The target is the mRNA interferase HigB from Endozoicomonas.

Target sequence: MHIIAKKKFVEATQKHPRYADAIMETYQVLSKGSFTDTHVLQRIFKSLERFRYDKDAYIIDISGNHMRLIGIFYFKSQKVFIKHIVDHKEYDQIIKRCRKGGKL

Starting antibody Fv, numbered sequentially along each of VH and VL: VH: EVQLQQSGPELVKPGASVKISCKASGYNFITSSMNWVKQSHGKNLEWIGLIAPVLDETRYNQKFKGKATLTVDKSSRTAYMELLSLTSEDSAVYYCARFLSEPNGKDVWGAGTTVTVSS VL: DIQMTQTTSSLSASLGDRVTISCRASQDISDDLHWYQQKPDGTVNLLIFYASNLYSGVPSRFSGSGSGTDYSLTISNLEQEDIATYFCQQMKSILFTFGGGTKLEIK

The two are predicted to dock like this:
């Protein structure tokens, strides 16, 4: 898939060096793979969950459950827009914001 | 088996440059950061920087910006560090290293490359 | 920048002794502290990661402790092969830094 943008992965590896290898592995798998739908994507990323507050947004766990990627997936065009790559503490803040109608 | 094989010792003149290599095997080179470390006089360790091949991203200790340039050849799984405008202060042992990123990962250092700057 | 300080530059101890090597960070590093052993031949080995976790293949006589700014490496039942220099390293910041090292000698 075409990843928009690689910058989100770079920033995540800088902020979370403990998980840098796992973050980079996720980048490689997404960038090299072609995923026709959520079922194909879930075979590779077993943790795949739908993000409750956006119909095209999905959550992928990185390094077990230590980090989460939230992205907007357009399977027909093979594009993914990376919104967040965050730990649980940051993830909870994003959920609280979105629950109140805030932006993803 | 994870291994980092560094190029041999270098004897160079002041003002010259040198490029040392670190060939990786036994792990996913593309998705792992390669770090470079300077050891002066067999004691002080200084982190020079890293290169993340899959992200095409380099990060430098500010002290070494303009002194060191980090590159990779992805196909040969080889990392390079070039040192510019050498002075006697650049005489050191230089290590490449794959630092532990997660608990089940591997931490591996090369054997070091001695650079000697003398007139 | 996070400075790492090992105030003891060298130690002498006897075989079978228990030794403790200290490392202090200039600010809280949230257990992002790692201990390395450098043998006299220059070989560098990870011993302890994230303050207290024993790296695979490292003898259990090595242990790490501490939190915040103050960390320690303990070697129990000292053996001849433990002659080395010991470095702490932090990876909390994007600029990784090392302590000045503690050289351990057997008397």
């Amino acid at each position: 898939m075409h990843i928009i943008a690689k910058k989100k992965f770079v920033e995540a590896t800088q902020k979370h060096p403990r998980y840098a290898d796992a973050i980079m592995e996720t980048y490689q798998v997404l960038s090299k793979g072609s995923f026709t739908d959520t079922h194909v994507l879930q075979r590779i990323f077993k943790s795949l969950e739908r993000f409750r507050y956006d119909k095209d947004a999905y959550i992928i766990d990185i390094s077990g459950n230590h980090m989460r990627l939230i992205g907007i997936f357009y399977f027909k065009s093979q594009k993914v827009f990376i919104k967040h790559i965050v730990d649980h503490k940051e993830y909870d803040q994003i959920i609280k914001r979105c629950r109140k109608g805030g932006k993803l | 088996e994870v291994q980092l094989q560094q190029s041999g010792p270098e004897l160079v003149k002041p003002g010259a440059s040198v490029k040392i290599s670190c060939k990786a095997s036994g792990y996913n080179f593309i998705t792992s950061s390669m770090n470079w470390v300077k050891q002066s006089h067999g004691k002080n360790l200084e982190w020079i920087g890293l290169i993340a091949p899959v992200l095409d991203e380099t990060r430098y200790n500010q002290k070494f910006k303009g002194k060191a340039t980090l590159t990779v050849d992805k196909s040969s799984r080889t990392a390079y560090m070039e040192l510019l405008s050498l002075t006697s202060e650049d005489s050191a042992v230089y290590y490449c290293a794959r630092f532990l990123s997660e608990p089940n990962g591997k931490d591996v250092w090369g054997a070091g490359t001695t650079v000697t700057v003398s007139s | 920048d996070i400075q790492m300080t090992q105030t003891t530059s060298s130690l002498s101890a006897s075989l079978g002794d228990r030794v403790t090597i200290s490392c202090r960070a200039s600010q809280d590093i949230s257990d992002d502290l790692h201990w390395y052993q450098q043998k006299p031949d220059g070989t560098v080995n990870l011993l302890i990661f994230y303050a207290s976790n024993l790296y695979s293949g490292v003898p259990s006589r090595f242990s790490g402790s501490g939190s915040g700014t103050d960390y320690s490496l303990t070697i129990s039942n000292l053996e001849q092969e433990d002659i080395a220099t010991y470095f702490c390293q932090q990876m909390k910041s994007i600029l990784f830094t090392f302590g000045g090292g503690t050289k351990l000698e057997i008397k």

All structures and binding effects described here are computed predictions rather than measurements.

Problem: What does VL M91L do to the starting design?

Solution: It brings a large predicted gain and becomes the reference. Methionine and leucine both only graze target P17, while VH S101 shifts its hydrogen bonding from the backbone of target A20 and D21 to that of P17. These small changes leave the size of the gain unexplained.

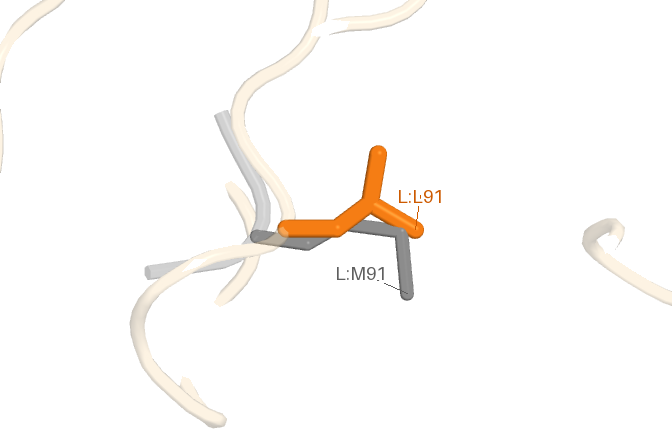
VL M91L is shown with no target residue near enough to draw; close-ups use gray for the old side chain, orange for the new and blue for the target. Each close-up shows one of several predicted models, with close polar atoms joined by dashes; the text goes by what most predictions agree on, which may be fewer bonds.

Problem: How does VH T31V with VH P103D compare with the reference?

Solution: The pair is predicted to stabilize the complex and becomes the reference. V31 keeps threonine's packing on target M24, E25 and Q28. Where proline had no steady contact, D103 rests against target A22 and hydrogen-bonds to S63. VH S32 gains a hydrogen bond to target D21, and VH E102 gains packing and a backbone hydrogen bond with target R18, as VH S101 releases the target backbone. Neither mutation can be credited alone.

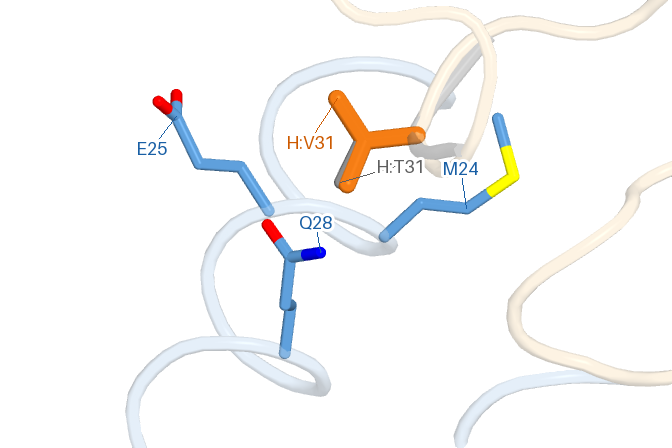
VH T31V is shown with target M24, E25 and Q28.

Problem: What follows from VH N28M with VH N104K?

Solution: Predicted binding is about unchanged, so the reference stays. Position 28 gives up a marginal touch on target Q28, and K104 loses asparagine's hydrogen bond to target D21. Despite its positive charge, the lysine finds no steady partner. New hydrogen bonds from VH S101 and E102 may offset this and other losses.

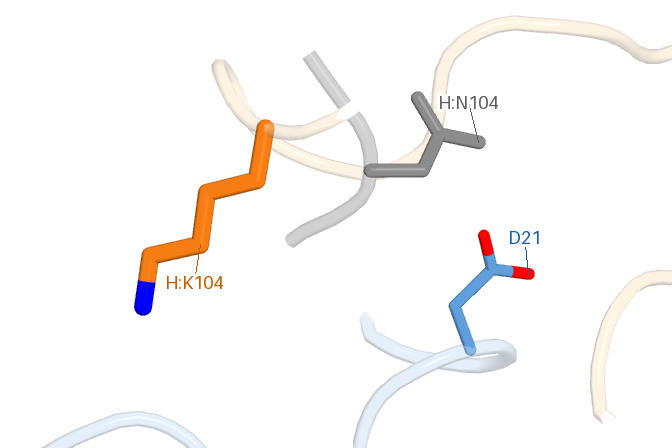
VH N104K is shown with target D21.

Problem: What happens when VH D103H accompanies VL D32W?

Solution: The result is a large predicted loss, with no reliable binding pose. The mutations replace the aspartates that hydrogen-bonded to target S63 and formed a salt bridge with target R18, respectively. Lost polar contacts or added bulk could be responsible, at either position.

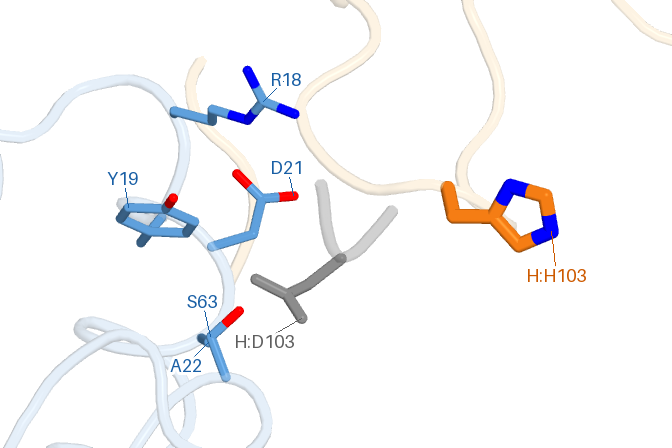
VH D103H, overlaid on the reference pose, is shown with target R18, Y19, D21, A22 and S63.

Problem: What is the effect of VH E102Y?

Solution: The mutant is predicted to be neutral and is not kept. Tyrosine preserves the backbone hydrogen bond with target R18 and the packing on R18, Y19 and H66, but cannot form glutamate's salt bridge with R18. Backbone placement and packing seem to matter more here than charge.

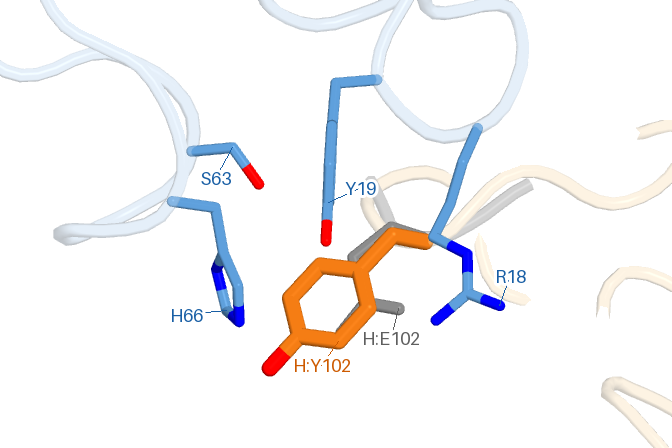
VH E102Y is shown with target R18, Y19, S63 and H66.

Problem: How does the complex respond to VH L55Y?

Solution: The mutation is predicted to destabilize it greatly, and no dependable pose emerges. Leucine sat among target K6, F9, V10, M24 and Y27, with a backbone hydrogen bond to K6. This largely nonpolar patch may have no room or hydrogen-bond partner for tyrosine's hydroxyl.

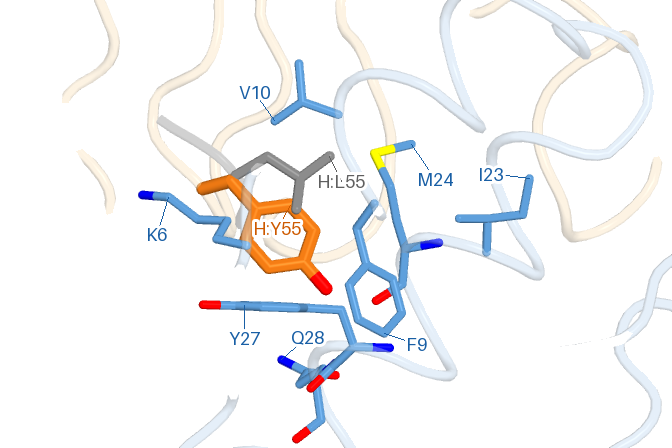
VH L55Y, overlaid on the reference pose, is shown with target K6, F9, V10, I23, M24, Y27 and Q28.

Problem: What does VH V54L change?

Solution: It gives a predicted loss and is dropped. Leucine covers target M24, Y27 and Q28 as valine did, but VH L55 loses contact with target F9 and VH D56 loses its salt bridge with target K6. The longer side chain probably nudges its loop out of place.

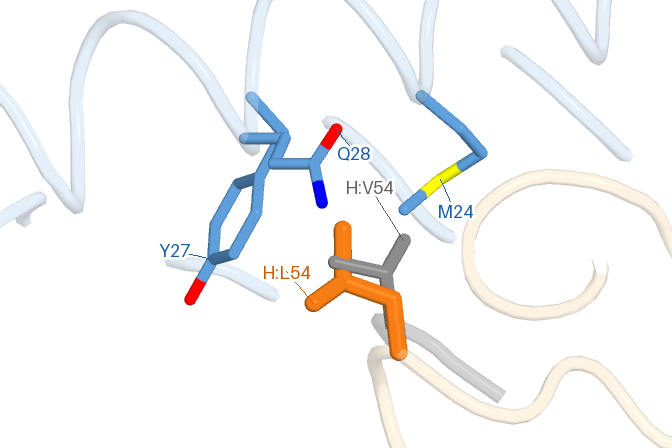
VH V54L is shown with target M24, Y27 and Q28.

Problem: How does VH V31H fare together with VL L91W?

Solution: A large predicted loss follows, and the mutant cannot be placed on the target with confidence. V31 lay against target M24, E25 and Q28, while L91 just brushed target P17. Either new ring might crowd its surroundings, but the pair does not reveal which.

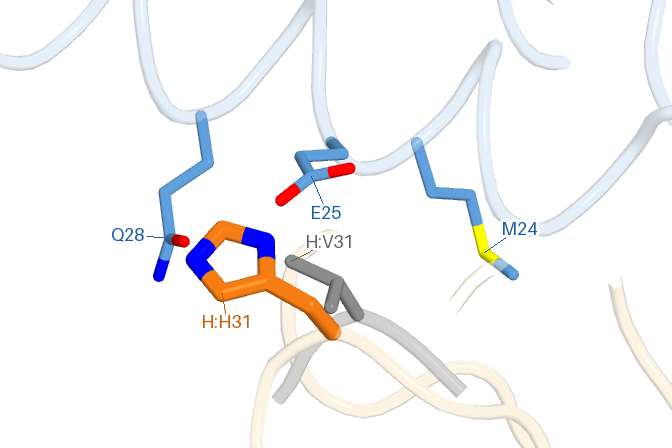
VH V31H, overlaid on the reference pose, is shown with target M24, E25 and Q28.

Problem: What comes of VH N104S?

Solution: There is no clear predicted gain or loss, and the reference stands. The shorter serine scarcely reaches target D21 and loses asparagine's hydrogen bond, but VH S101 forms one to D21 instead. As the lysine mutant also suggests, N104 appears replaceable.

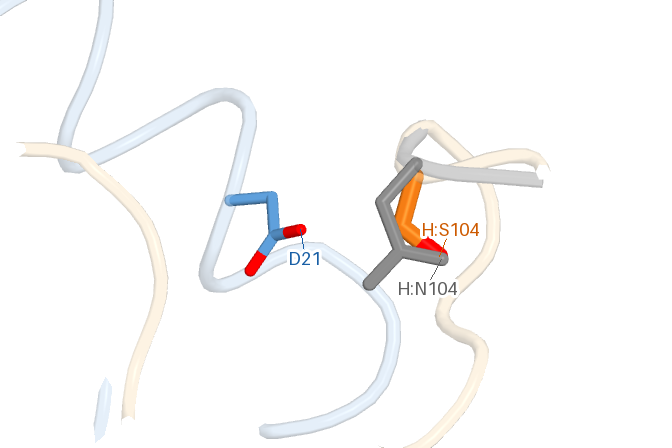
VH N104S is shown with target D21.

Problem: What is the outcome of VH S33L with VH L55P?

Solution: Together they are predicted to destabilize the complex severely, leaving no trustworthy pose. S33 made only light contact with target D21 and M24, and leucine may not fit there. Proline at 55 restricts the backbone and shortens the side chain that reached target F9, V10 and Y27. Either could explain the loss.

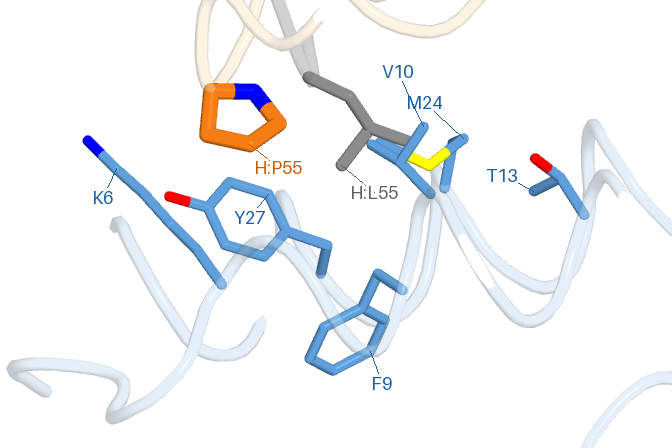
VH L55P is shown with target K6, F9, V10, T13, M24 and Y27.

Problem: What does combining VH E57Q and VH D103W do?

Solution: This mutant shows a predicted loss and is set aside. Q57 touches target V10 just as glutamate did. W103 packs against target D21 and A22 and hydrogen-bonds to E25, but leaves S63. That exchange may be unfavorable, although removing the charge at 57 could also contribute.

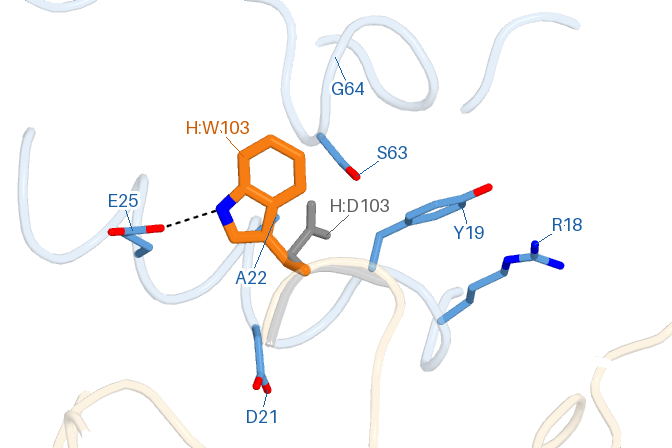
VH D103W is shown with target R18, Y19, D21, A22, E25, S63 and G64.

Problem: How does VL Y50E affect the complex?

Solution: It causes a large predicted loss. Glutamate still touches target R18, as tyrosine did, and adds a salt bridge to it. However, VH E102 loses its backbone hydrogen bond with R18 and its packing on target R18 and Y19. The tyrosine ring may hold the arginine where the VH loop can engage it, so a new charge pair is a poor trade.

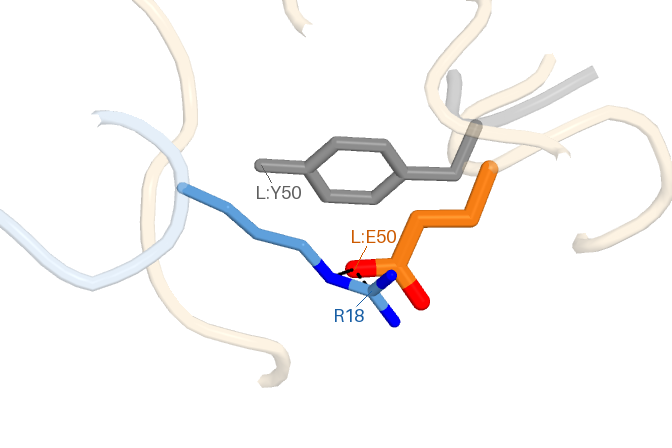
VL Y50E is shown with target R18.

Problem: Where does VH S32V with VH R59T leave the design?

Solution: Predicted stability stays about level, and neither mutation is kept. V32 replaces serine's hydrogen bond to target D21 with packing. T59 retains arginine's hydrogen bond to target Q14 without its packing. A salt bridge with target R18 passes from VH E102 to VH D103, so the changes may roughly cancel.

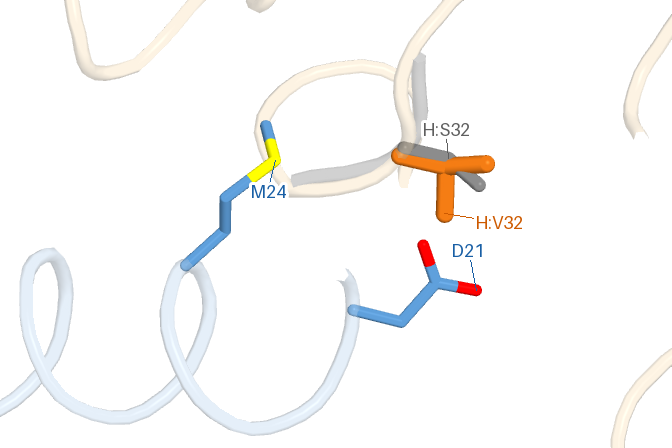
VH S32V is shown with target D21 and M24.

Problem: What results from VH S101K with VH D103F?

Solution: The pair is predicted to destabilize the complex and is discarded. K101 lies against target D21, which serine only skimmed, but forms no salt bridge. F103 gives up target A22 and S63 and hardly reaches R18. VH S32 loses its hydrogen bond to D21, and VH E102 its backbone bond and packing with R18. Either mutation may have shifted the loop.

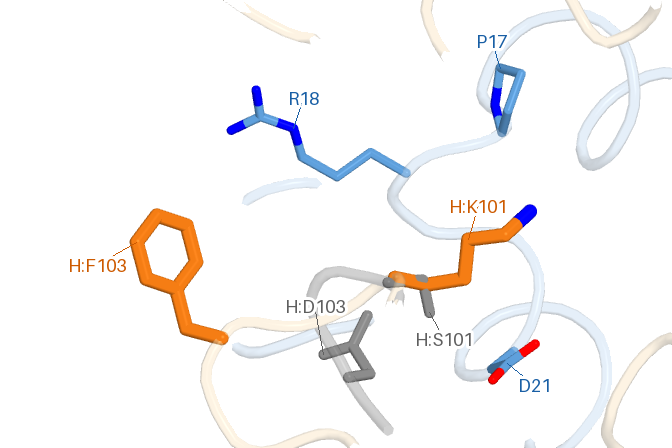
VH D103F and S101K are shown with target P17, R18 and D21, with the reference overlaid on the new pose.

Problem: How does VH L55F perform alongside VH S101N?

Solution: The mutant delivers a predicted gain and becomes the reference. F55 keeps leucine's contacts and extends to target T13. N101 turns serine's glancing contacts into packing on target R18 and D21 and a hydrogen bond to D21. VH A52 also meets target M24, though VH D56 loses its salt bridge with target K6. The credit cannot be divided, but a ring is tolerated at 55 here, which suggests that tyrosine's difficulty lies in its hydroxyl.

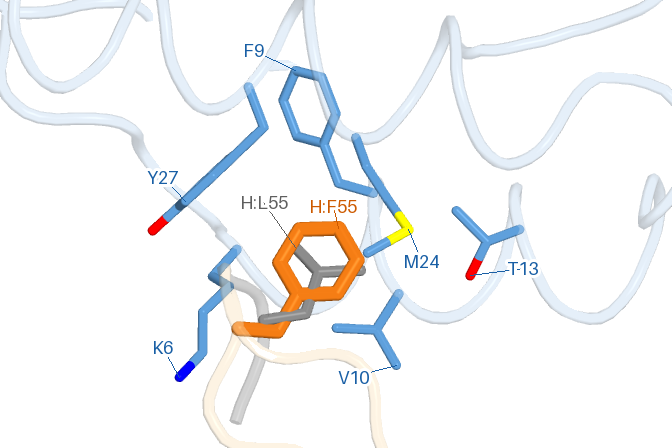
VH L55F is shown with target K6, F9, V10, T13, M24 and Y27.

Problem: What does VH V54W do to the reference?

Solution: A large loss is predicted, so valine stays. Tryptophan keeps the contacts with target M24, Y27 and Q28 and adds K32, so the contacts alone do not explain the result. Since leucine also fared worse, this position probably has little room beyond valine.

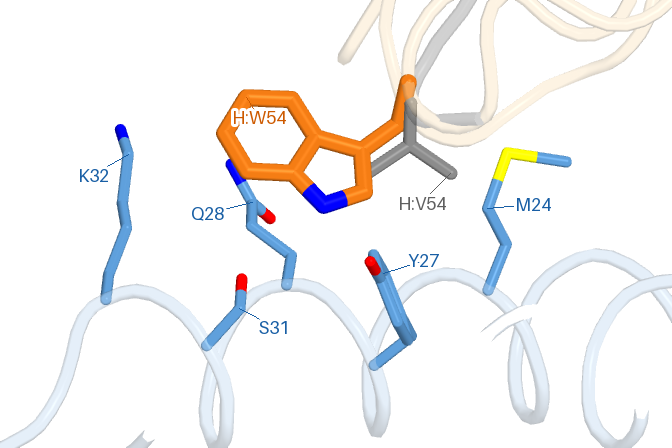
VH V54W is shown with target M24, Y27, Q28, S31 and K32.

The best design carries VL M91L and VH T31V, L55F, S101N and P103D. It has a confidently modelled interface and a large predicted gain over the start.

Final sequence: VH: EVQLQQSGPELVKPGASVKISCKASGYNFIVSSMNWVKQSHGKNLEWIGLIAPVFDETRYNQKFKGKATLTVDKSSRTAYMELLSLTSEDSAVYYCARFLNEDNGKDVWGAGTTVTVSS VL: DIQMTQTTSSLSASLGDRVTISCRASQDISDDLHWYQQKPDGTVNLLIFYASNLYSGVPSRFSGSGSGTDYSLTISNLEQEDIATYFCQQLKSILFTFGGGTKLEIK

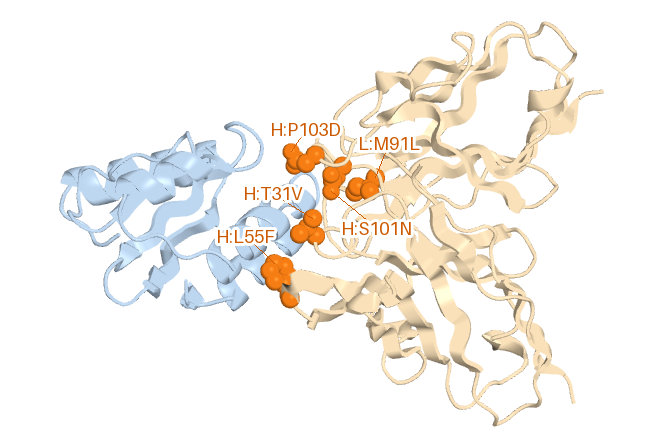
The final complex is shown with the target in pale blue, the binder in pale orange and the side chains that differ from the start as orange spheres.

On the target's helical face, the predictions favor closely fitted nonpolar side chains: valines at VH 31 and 54 against target M24 and Q28, and phenylalanine or leucine at VH 55 against target F9, V10, M24 and Y27. They also favor leucine over methionine at VL 91, for reasons that remain unclear.

Around target R18 and D21, the favored arrangement is mostly polar. VL Y50 packs on R18, VL D32 pairs with its charge, and VH 102, as glutamate or tyrosine, bonds to its backbone. VH R98 forms a salt bridge with D21, VH N101 hydrogen-bonds to it, and VH D103 reaches target S63. VH 104 tolerates change, as do VH 28, 32 and 59 in the pairs tried.

The predictions argue against enlarging VH 54, putting tyrosine at VH 55 and trading VL Y50 for an acid. Rings at VH 103 also accompany losses, though always with a second mutation. Added contacts are a poor guide on their own, especially when they cost a neighboring residue its hold on the target.